Antibody substitutions against an Aureimonas DUF6894 protein

The target is the DUF6894 domain-containing protein from Aureimonas.

Target sequence: MPRYFFQVSGDTLHVDREGRLLDDDEAAWSLAITSTGELLRDIDGRMPSRAEILTTVTNERGAALISLRFTAERFPPVMP

Starting antibody Fv, numbered sequentially along each chain: VH: EVQLVESGGDLVKPGGSLKLSCAASGFTFSNYAMSWVRQTPDKRLEWVATILDDGVSTYYPDTVKGRFTISRDNAKNTLYLQMSSLKSEDTAMYYCTRAKGRFFPYGGIMAYWGQGTSVTVSS VL: NIMMTQSPSSLAVSAGEKVTMNCKSSQSLGDEGSLIIPLAWYQQKPGQSPKLLIYWASFRESGVPDRFTGSGSGTDFTLTISSVQTEDLAVYYCHQSLSYPSHTFGGGTKLEIK

Backbone model:
């Protein structure tokens, strides 16, 4: 069972140091998508006017397998 | 409704062993990281073990490493804590906890707690 | 190891008063403006298990009354109860999970109602 390491960049600094055993790359893909969706749902309207959330997945050899990038931007005259 | 029910707490002598159980219901048990947290008589909370949803990745603080083993049986929806070489400082109420969500950043949030089971280590 | 220090260790207030309690970590849990700061607050009423109140420093768990507000960043965090109710009598614990799966709890703040 391969091990995969997940990171969400932005203001979450750290830490899937131990990784997660998953069946294959498709399971890692599915988990990355599901997890990013849950995070976005919970952030909801607290999203900054300009934001980026980057979820990355690497394998045991350190190779990048998956990158999910969510970007949000609100244009003027949107006021806080 | 998420429910966590601990059992197996007892009075044991120093050097003894004890196995705690936590019966889980109301959620897909195999999807979540589970932890044991103990509360000592002075009311301090101390994390003692975590097992990830994969059932093999386990983690312990130095205070119990080598003496305690966390395990899970996903078919029985049950979490276990095998304790050995028990010391008086292991006297505590032991709580089973479930993570808020499946993935970081939710995995570190202990959203659900059982009622606890009491362990007393005394001669 | 990230140490968590809570203050005061206990306090007593009258119902309806505002209460602020503090939690300090030995290292930063995330910068000001971060949405995901691995800091949580738990409430433990007498004879009960701990209950999650606040996660990511400022997000209220479902069912937690609006009078509970978490705030802070870096190393300094507060839990505020805007108008204390008699049922708020409890010990309040802060907790960090920056080094998940490792966890550290503060020593607790005991709130009593006069």
């Amino acid at each position: 069972m391969p091990r995969y390491f997940f990171q969400v960049s932005g203001d979450t600094l750290h830490v899937d140091r131990e990784g997660r055993l998953l069946d294959d790359d498709e399971a890692a893909w599915s988990l990355a998508i599901t997890s990013t969706g849950e995070l976005l749902r919970d952030i909801d309207g607290r999203m900054p006017s300009r934001a980026e959330i980057l979820t990355t997945v690497t394998n045991e050899r350190g190779a990048a397998l998956i990158s999910l990038r969510f970007t949000a931007e609100r244009f003027p005259p949107v006021m806080p | 409704e998420v429910q966590l029910v601990e059992s197996g707490g007892d009075l044991v002598k120093p050097g003894g062993s004890l196995k705690l159980s936590c019966a889980a219901s109301g959620f897909t048990f195999s999807n979540y990281a589970m932890s044991w947290v103990r509360q000592t008589p002075d009311k301090r909370l101390e994390w003692v073990a975590t097992i990830l949803d994969d059932g093999v990745s386990t983690y312990y603080p130095d205070t119990v490493k080598g003496r305690f083993t966390i395990s899970r049986d996903n078919a029985k929806n049950t979490l276990y804590l095998q304790m050995s070489s028990l010391k008086s400082e292991d006297t505590a109420m032991y709580y089973c906890t479930r993570a808020k969500g499946r993935f970081f950043p939710y995995g570190g949030i202990m959203a659900y707690w059982g009622q606890g089971t009491s362990v007393t280590v005394s001669s | 190891n990230i140490m968590m220090t809570q203050s005061p260790s206990s306090l007593a207030v009258s119902a309806g008063e505002k209460v602020t309690m503090n939690c300090k970590s030995s290292q930063s849990l995330g910068d000001e403006g971060s949405l995901i700061i691995p800091l949580a607050w738990y409430q433990q009423k007498p004879g009960q298990s701990p209950k999650l109140l606040i996660y990511w420093a400022s997000f209220r768990e479902s069912g937690v009354p609006d009078r509970f507000t978490g705030s802070g960043s870096g190393t300094d965090f507060t839990l505020t109860i805007s108008s204390v109710q008699t049922e708020d009598l409890a010990v309040y614990y802060c907790h960090q999970s920056l080094s998940y799966p490792s966890h550290t709890f503060g020593g607790g703040t005991k709130l009593e109602i006069k």

All structures and binding outcomes here are computed, not measured.

How does VH F103G + VL L35A + VL S99Q compare with the starting design, the first template? It comes out level in the prediction, so the template stays. VH G103 gives up the ring's packing against target F6 and S35. VL A35 only grazes target M47, P48 and A51, where leucine rested against I43 and P48, and VL Q99 loses a faint contact with target R17. The pose shifts, and new contacts, including a salt bridge from VH D54 to target R20, may offset the losses.

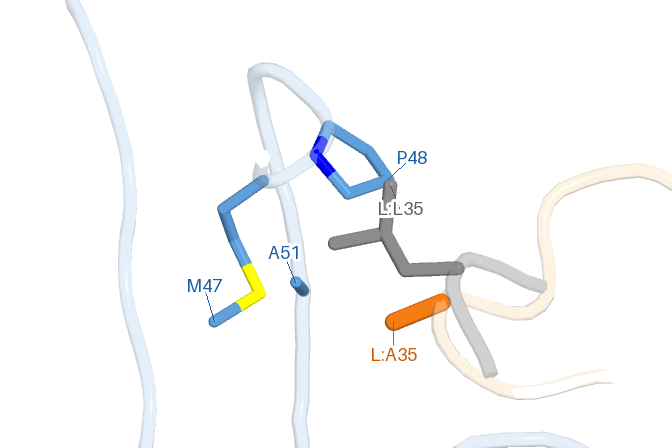
VL L35A near target M47, P48 and A51, with the old binder overlaid on the new pose, the old side chain gray, the new one orange and target residues blue. Only one of the repeated predictions is pictured each time, with dashes for its possible hydrogen bonds; a bond that most other predictions lack is treated as absent in the text.

What does VH S57F do? The prediction is essentially unchanged, and the substitution is not kept. Serine at this CDR-H2 position only brushes target R3, and the much larger phenylalanine does no more.

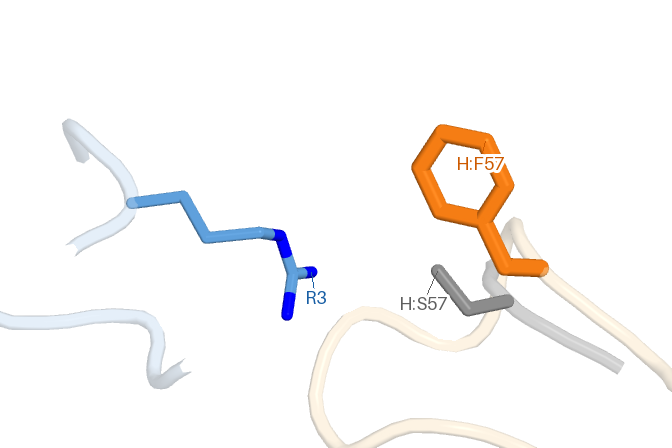
VH S57F beside target R3, with the old binder overlaid on the new pose.

Where does VH D54L + VL S34D + VL F59W land? It roughly ties with the template, which stays. In CDR-L2, VL W59 keeps the packing against target R46 and adds I43, but VL L35 lets go of that same isoleucine. VH L54 loses the contact with target L21, while VL position 34 still just grazes target D11. Gains and losses may cancel.

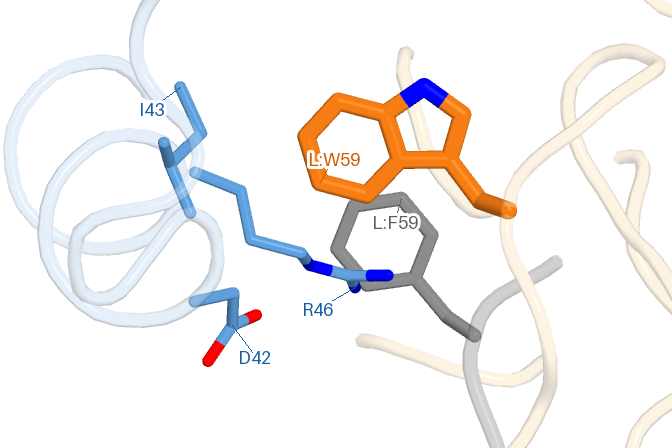
VL F59W with target D42, I43 and R46.

What follows from VH F103R? This mutant comes out behind in the prediction and is dropped. The CDR-H3 phenylalanine lies against target F6 and S35, whereas the arginine mutant cannot be placed reliably, leaving its contacts unknown. A long, charged side chain plausibly fits poorly in this partly hydrophobic site.

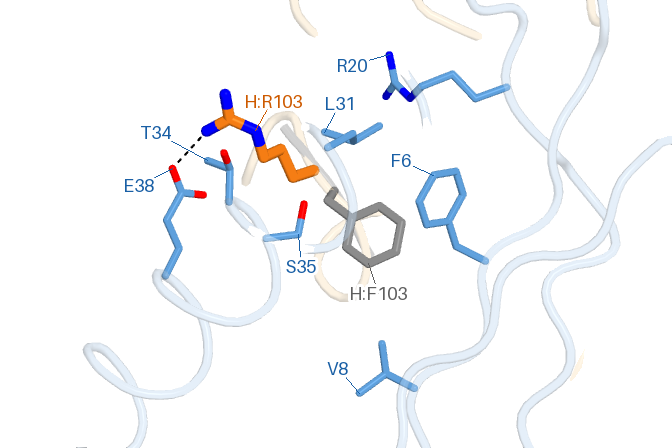
VH F103R with target residues including F6, R20, L31 and S35.

How does VH D54V + VL S34G + VL I36V fare? Neither ahead nor behind in the prediction, it leaves the template in place. Packing between VH position 54 and target L21 fades to a light touch, and VL G34 loses a marginal contact with target D11. VL V36 merely skims target H14 and L39, where isoleucine sat against L39. Loosening these contacts appears to cost little.

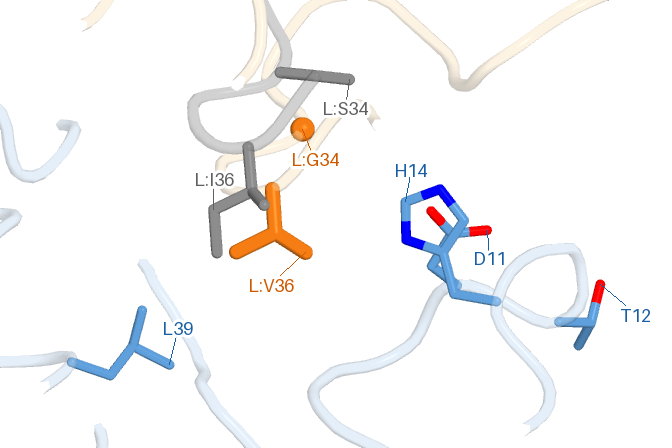
VL I36V + VL S34G with target D11, T12, H14 and L39.

What is the effect of VH D53N + VL S34A + VL L35I? The prediction is about even, and none is retained. The salt bridge from VH D53 to target R20 becomes a hydrogen bond from asparagine, suggesting that the charge is dispensable. VL I35 covers target I43 and P48 as leucine does, and VL A34, like serine, hardly reaches target D11.

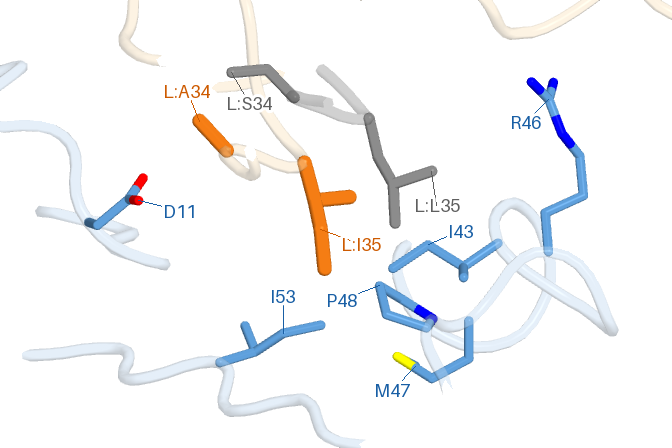
VL L35I + VL S34A with target residues including D11, I43 and P48.

How does VL L98I compare? It finishes level in the prediction and is not adopted. Both isomers make only glancing contact with target H14 from CDR-L3. Elsewhere, VH R102 comes near the likewise positive target R20, with no evident net penalty.

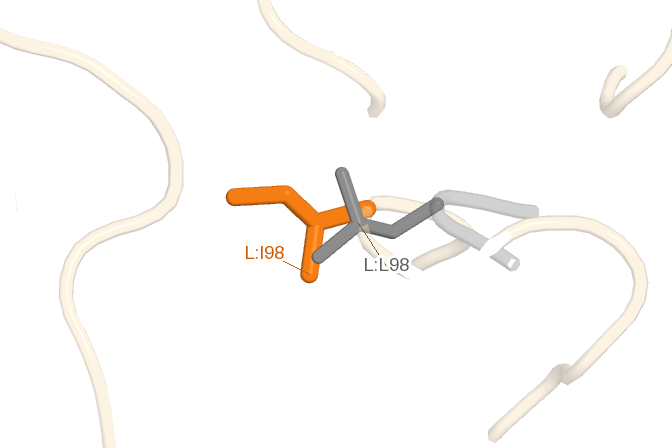
VL L98I, with no target residue near enough to be drawn.

What happens with VL H103N? The prediction hardly moves, and the template stands. Neither side chain at this CDR-L3 position holds a lasting contact with the target, which probably explains the indifference.

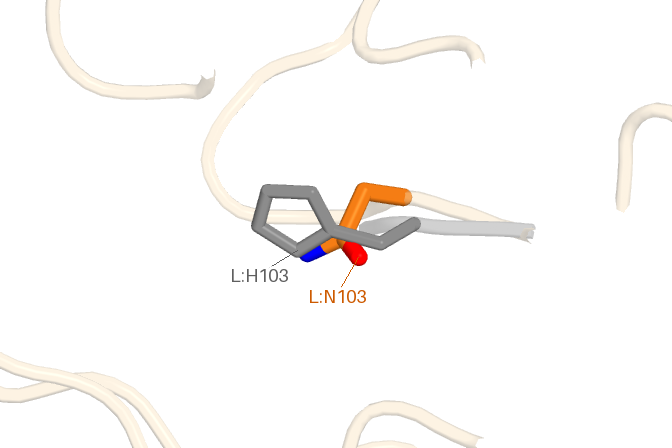
VL H103N, with no target residue within drawing range.

What does VH F103N do? It comes out far ahead in the prediction and becomes the template. Where phenylalanine offers only packing against target F6 and S35, asparagine nestles against target F6, R20 and L31 and hydrogen-bonds to R20 and S35. A compact, neutral amide seems to satisfy polar groups here in a way that a ring or glycine cannot, without arginine's length and charge. VL P38 and VL L98 also settle against target H14.

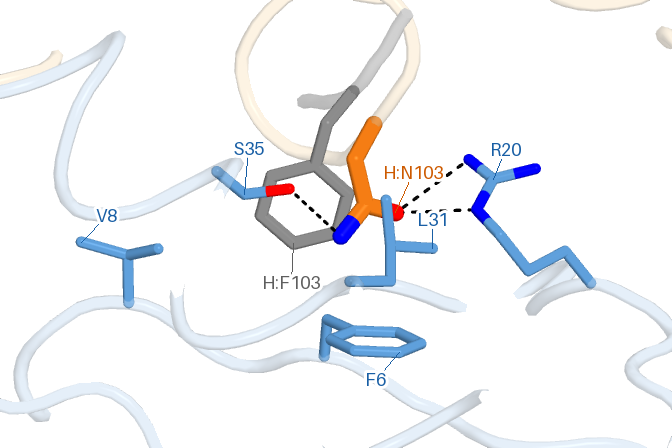
VH F103N with target F6, V8, R20, L31 and S35.

Where does VH N103Y land? The prediction puts it behind, so asparagine stays. Tyrosine lies against target F6, V8, S35 and T55, but the hydrogen bonds to target R20 and S35 disappear, and VL L98 loses its packing with target H14. Aromatic bulk, even with a hydroxyl, apparently cannot replace the small amide's fit.

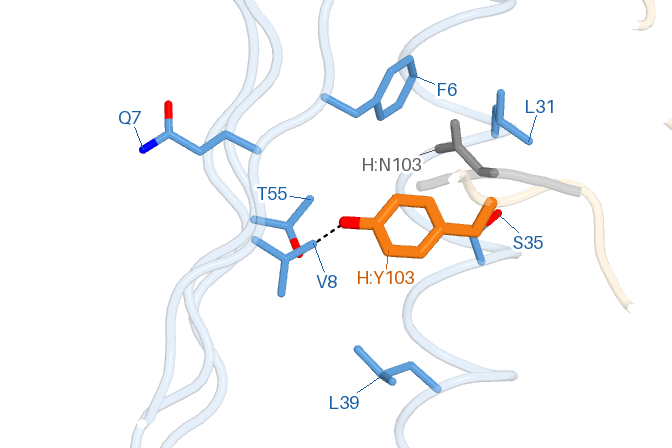
VH N103Y with target residues including F6, V8, S35 and T55.

How does VH A99G + VH P105L + VL E61A fare? This mutant comes out ahead in the prediction, and all three substitutions enter the template. Proline at VH 105, in CDR-H3, only brushes target V8 and H14, while leucine presses against both and reaches target L39. The other two positions make no lasting target contact before or after.

Elsewhere, VH K100 gains a salt bridge to target D42, VH R102 a backbone hydrogen bond to target E38, and VH V56 packing with target L21. VH N103 gives up its packing with target F6 and L31 and a hydrogen bond to S35. Leucine filling a hydrophobic patch is a plausible explanation, but its contribution is not isolated.

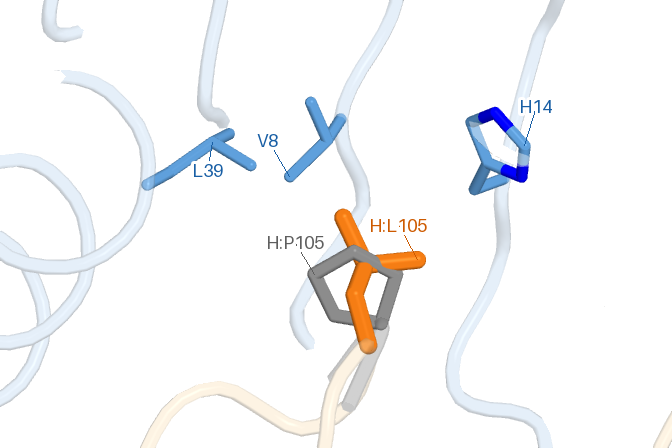
VH P105L with target V8, H14 and L39.

What follows from VH D54E + VH R102Y + VH F104T? It falls far behind in the prediction and is discarded. VH F104 spreads over target F6, Q7, V8, H14, V15 and D16, a surface formed mostly by strands, whereas threonine only hydrogen-bonds to H14. VH E54 still meets target L21, and VH Y102 keeps the backbone hydrogen bonds to target R20 and E38 while its packing moves from L31 to T34 and E38. The lost phenylalanine is the likeliest cause, though this mutant cannot establish that.

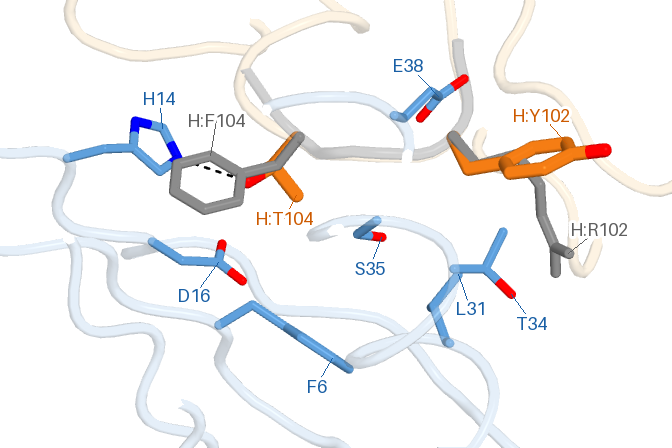
VH F104T + VH R102Y with target residues including F6, H14, T34 and E38.

What is the effect of VH K100R? The mutant comes out far behind in the prediction, and lysine remains. Arginine preserves this CDR-H3 salt bridge to target D42 and even adds packing there, so the local contacts do not explain the result. Farther off, VH D54 and VH V56 leave target L21, VH F104 loses target Q7, and CDR-H2 gains contacts with target G19 and R20. The bulkier charged group may alter how the antibody sits.

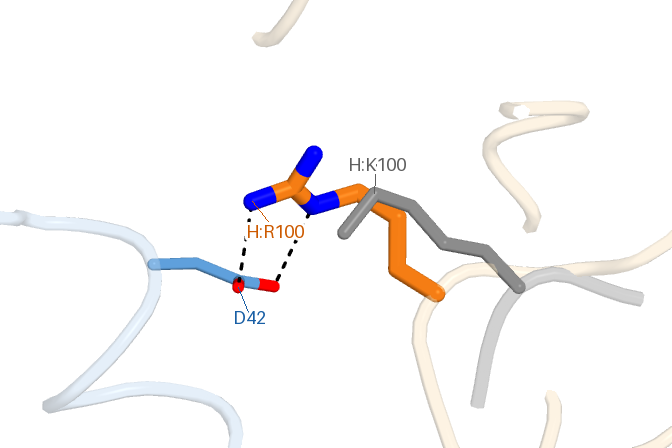
VH K100R beside target D42.

How does VH S57Y + VL S34E + VL F59L compare? It trails the template in the prediction and is set aside. VH Y57 and VL E34 turn light touches into packing against target R3 and T12, respectively. VL L59, however, meets target D42 instead of R46, giving up an aromatic contact of the kind arginine often favors. The salt bridge from VH K100 to target D42 and the backbone hydrogen bond from VH R102 to target E38 also vanish. No single substitution can be blamed.

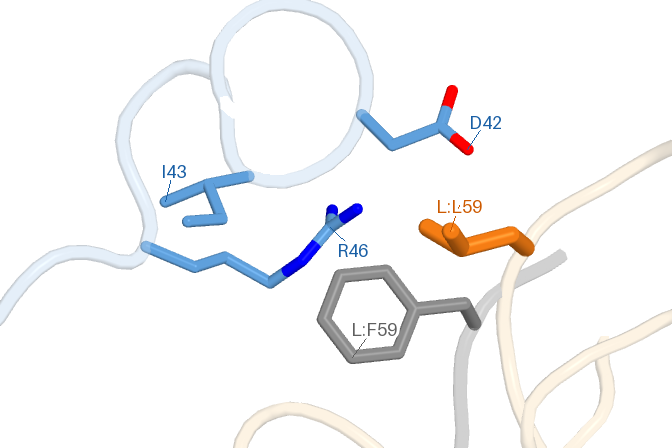
VL F59L with target D42, I43 and R46.

What happens with VH Y59R? It comes out behind in the prediction, so the template keeps its CDR-H2 tyrosine. That residue both lies against target E18 and hydrogen-bonds to it, whereas arginine forms a salt bridge without the packing. Among other rearrangements, VH V56 leaves target L21 and VH R102 loses its backbone bond to target E38. Pairing opposite charges seems not to make up for these losses.

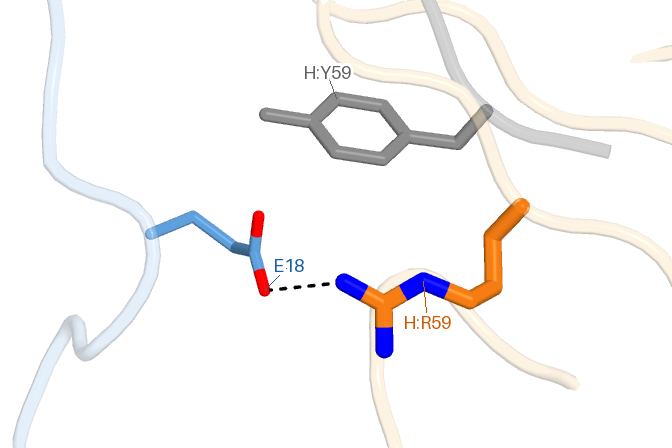
VH Y59R beside target E18.

Where does VH F104N land? The prediction places it far behind, and phenylalanine stays. The ring's broad contact with target F6, Q7, V8, H14, V15 and D16 shrinks to a hydrogen bond with D16. Made alone, this substitution shows that the position matters, and together with the threonine mutant it suggests that a small polar group cannot replace a large hydrophobic face here.

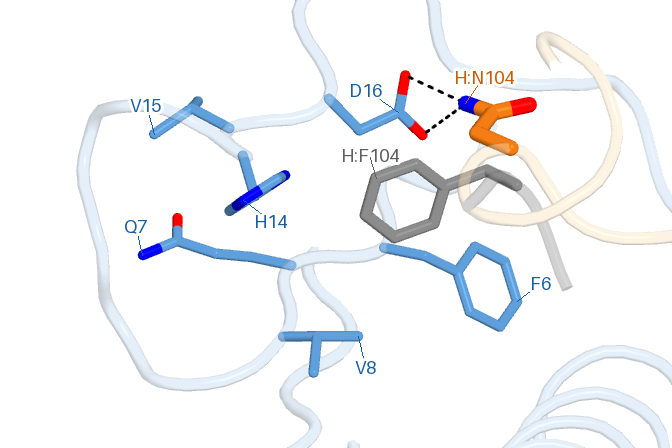
VH F104N with target F6, Q7, V8, H14, V15 and D16.

How does VL I36F fare? It comes out ahead in the prediction and joins the template. By now isoleucine at this CDR-L1 position rests only against target H14, while phenylalanine spans target H14, L39 and I43. VH N103 also regains its hydrogen bond to target S35. The larger ring probably bridges strand and helix more fully than isoleucine, or the valine tried earlier, can.

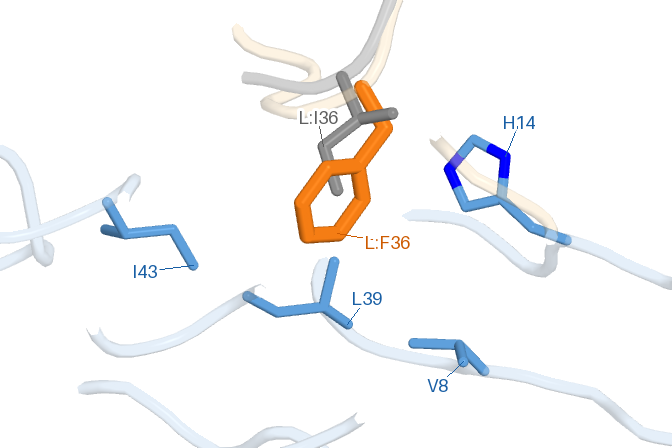
VL I36F with target V8, H14, L39 and I43.

The best design overall is VH A99G + VH F103N + VH P105L + VL I36F + VL E61A, which comes out far ahead of the start in the prediction and has a confidently modelled interface.

Final sequence: VH: EVQLVESGGDLVKPGGSLKLSCAASGFTFSNYAMSWVRQTPDKRLEWVATILDDGVSTYYPDTVKGRFTISRDNAKNTLYLQMSSLKSEDTAMYYCTRGKGRNFLYGGIMAYWGQGTSVTVSS VL: NIMMTQSPSSLAVSAGEKVTMNCKSSQSLGDEGSLFIPLAWYQQKPGQSPKLLIYWASFRASGVPDRFTGSGSGTDFTLTISSVQTEDLAVYYCHQSLSYPSHTFGGGTKLEIK

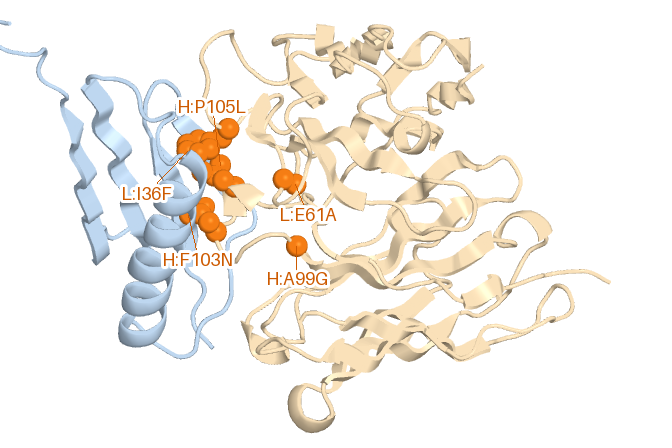
The whole final complex, with the target pale blue, the binder pale orange and side chains that differ from the start as orange spheres.

Against this target, the predictions favor an interface centered on CDR-H3, where neighbors need different chemistry. VH 103 suits a small, neutral amide that hydrogen-bonds to target S35. VH 104 suits an aromatic ring across the target strands bearing F6 and H14, and leucine at VH 105, though never tried alone, covers target V8, H14 and L39. Alongside them, lysine at VH 100 pairs with target D42, VH R102 makes backbone hydrogen bonds to target R20 and E38, and VH Y106 lies along the target helix at E38, L39 and D42.

Around that core, the predictions favor aromatic side chains: VL F36 across target H14, L39 and I43, VH Y59 at target E18, and the retained VL W56 and VL F59 near target L39 and R46. They tolerate some variation at VH 53, 54 and 57 and VL 34 and 35. They disfavor arginine or an aromatic ring in place of VH N103, small polar residues at VH 104, and arginine at VH 59 or VH 100, even when it forms a salt bridge.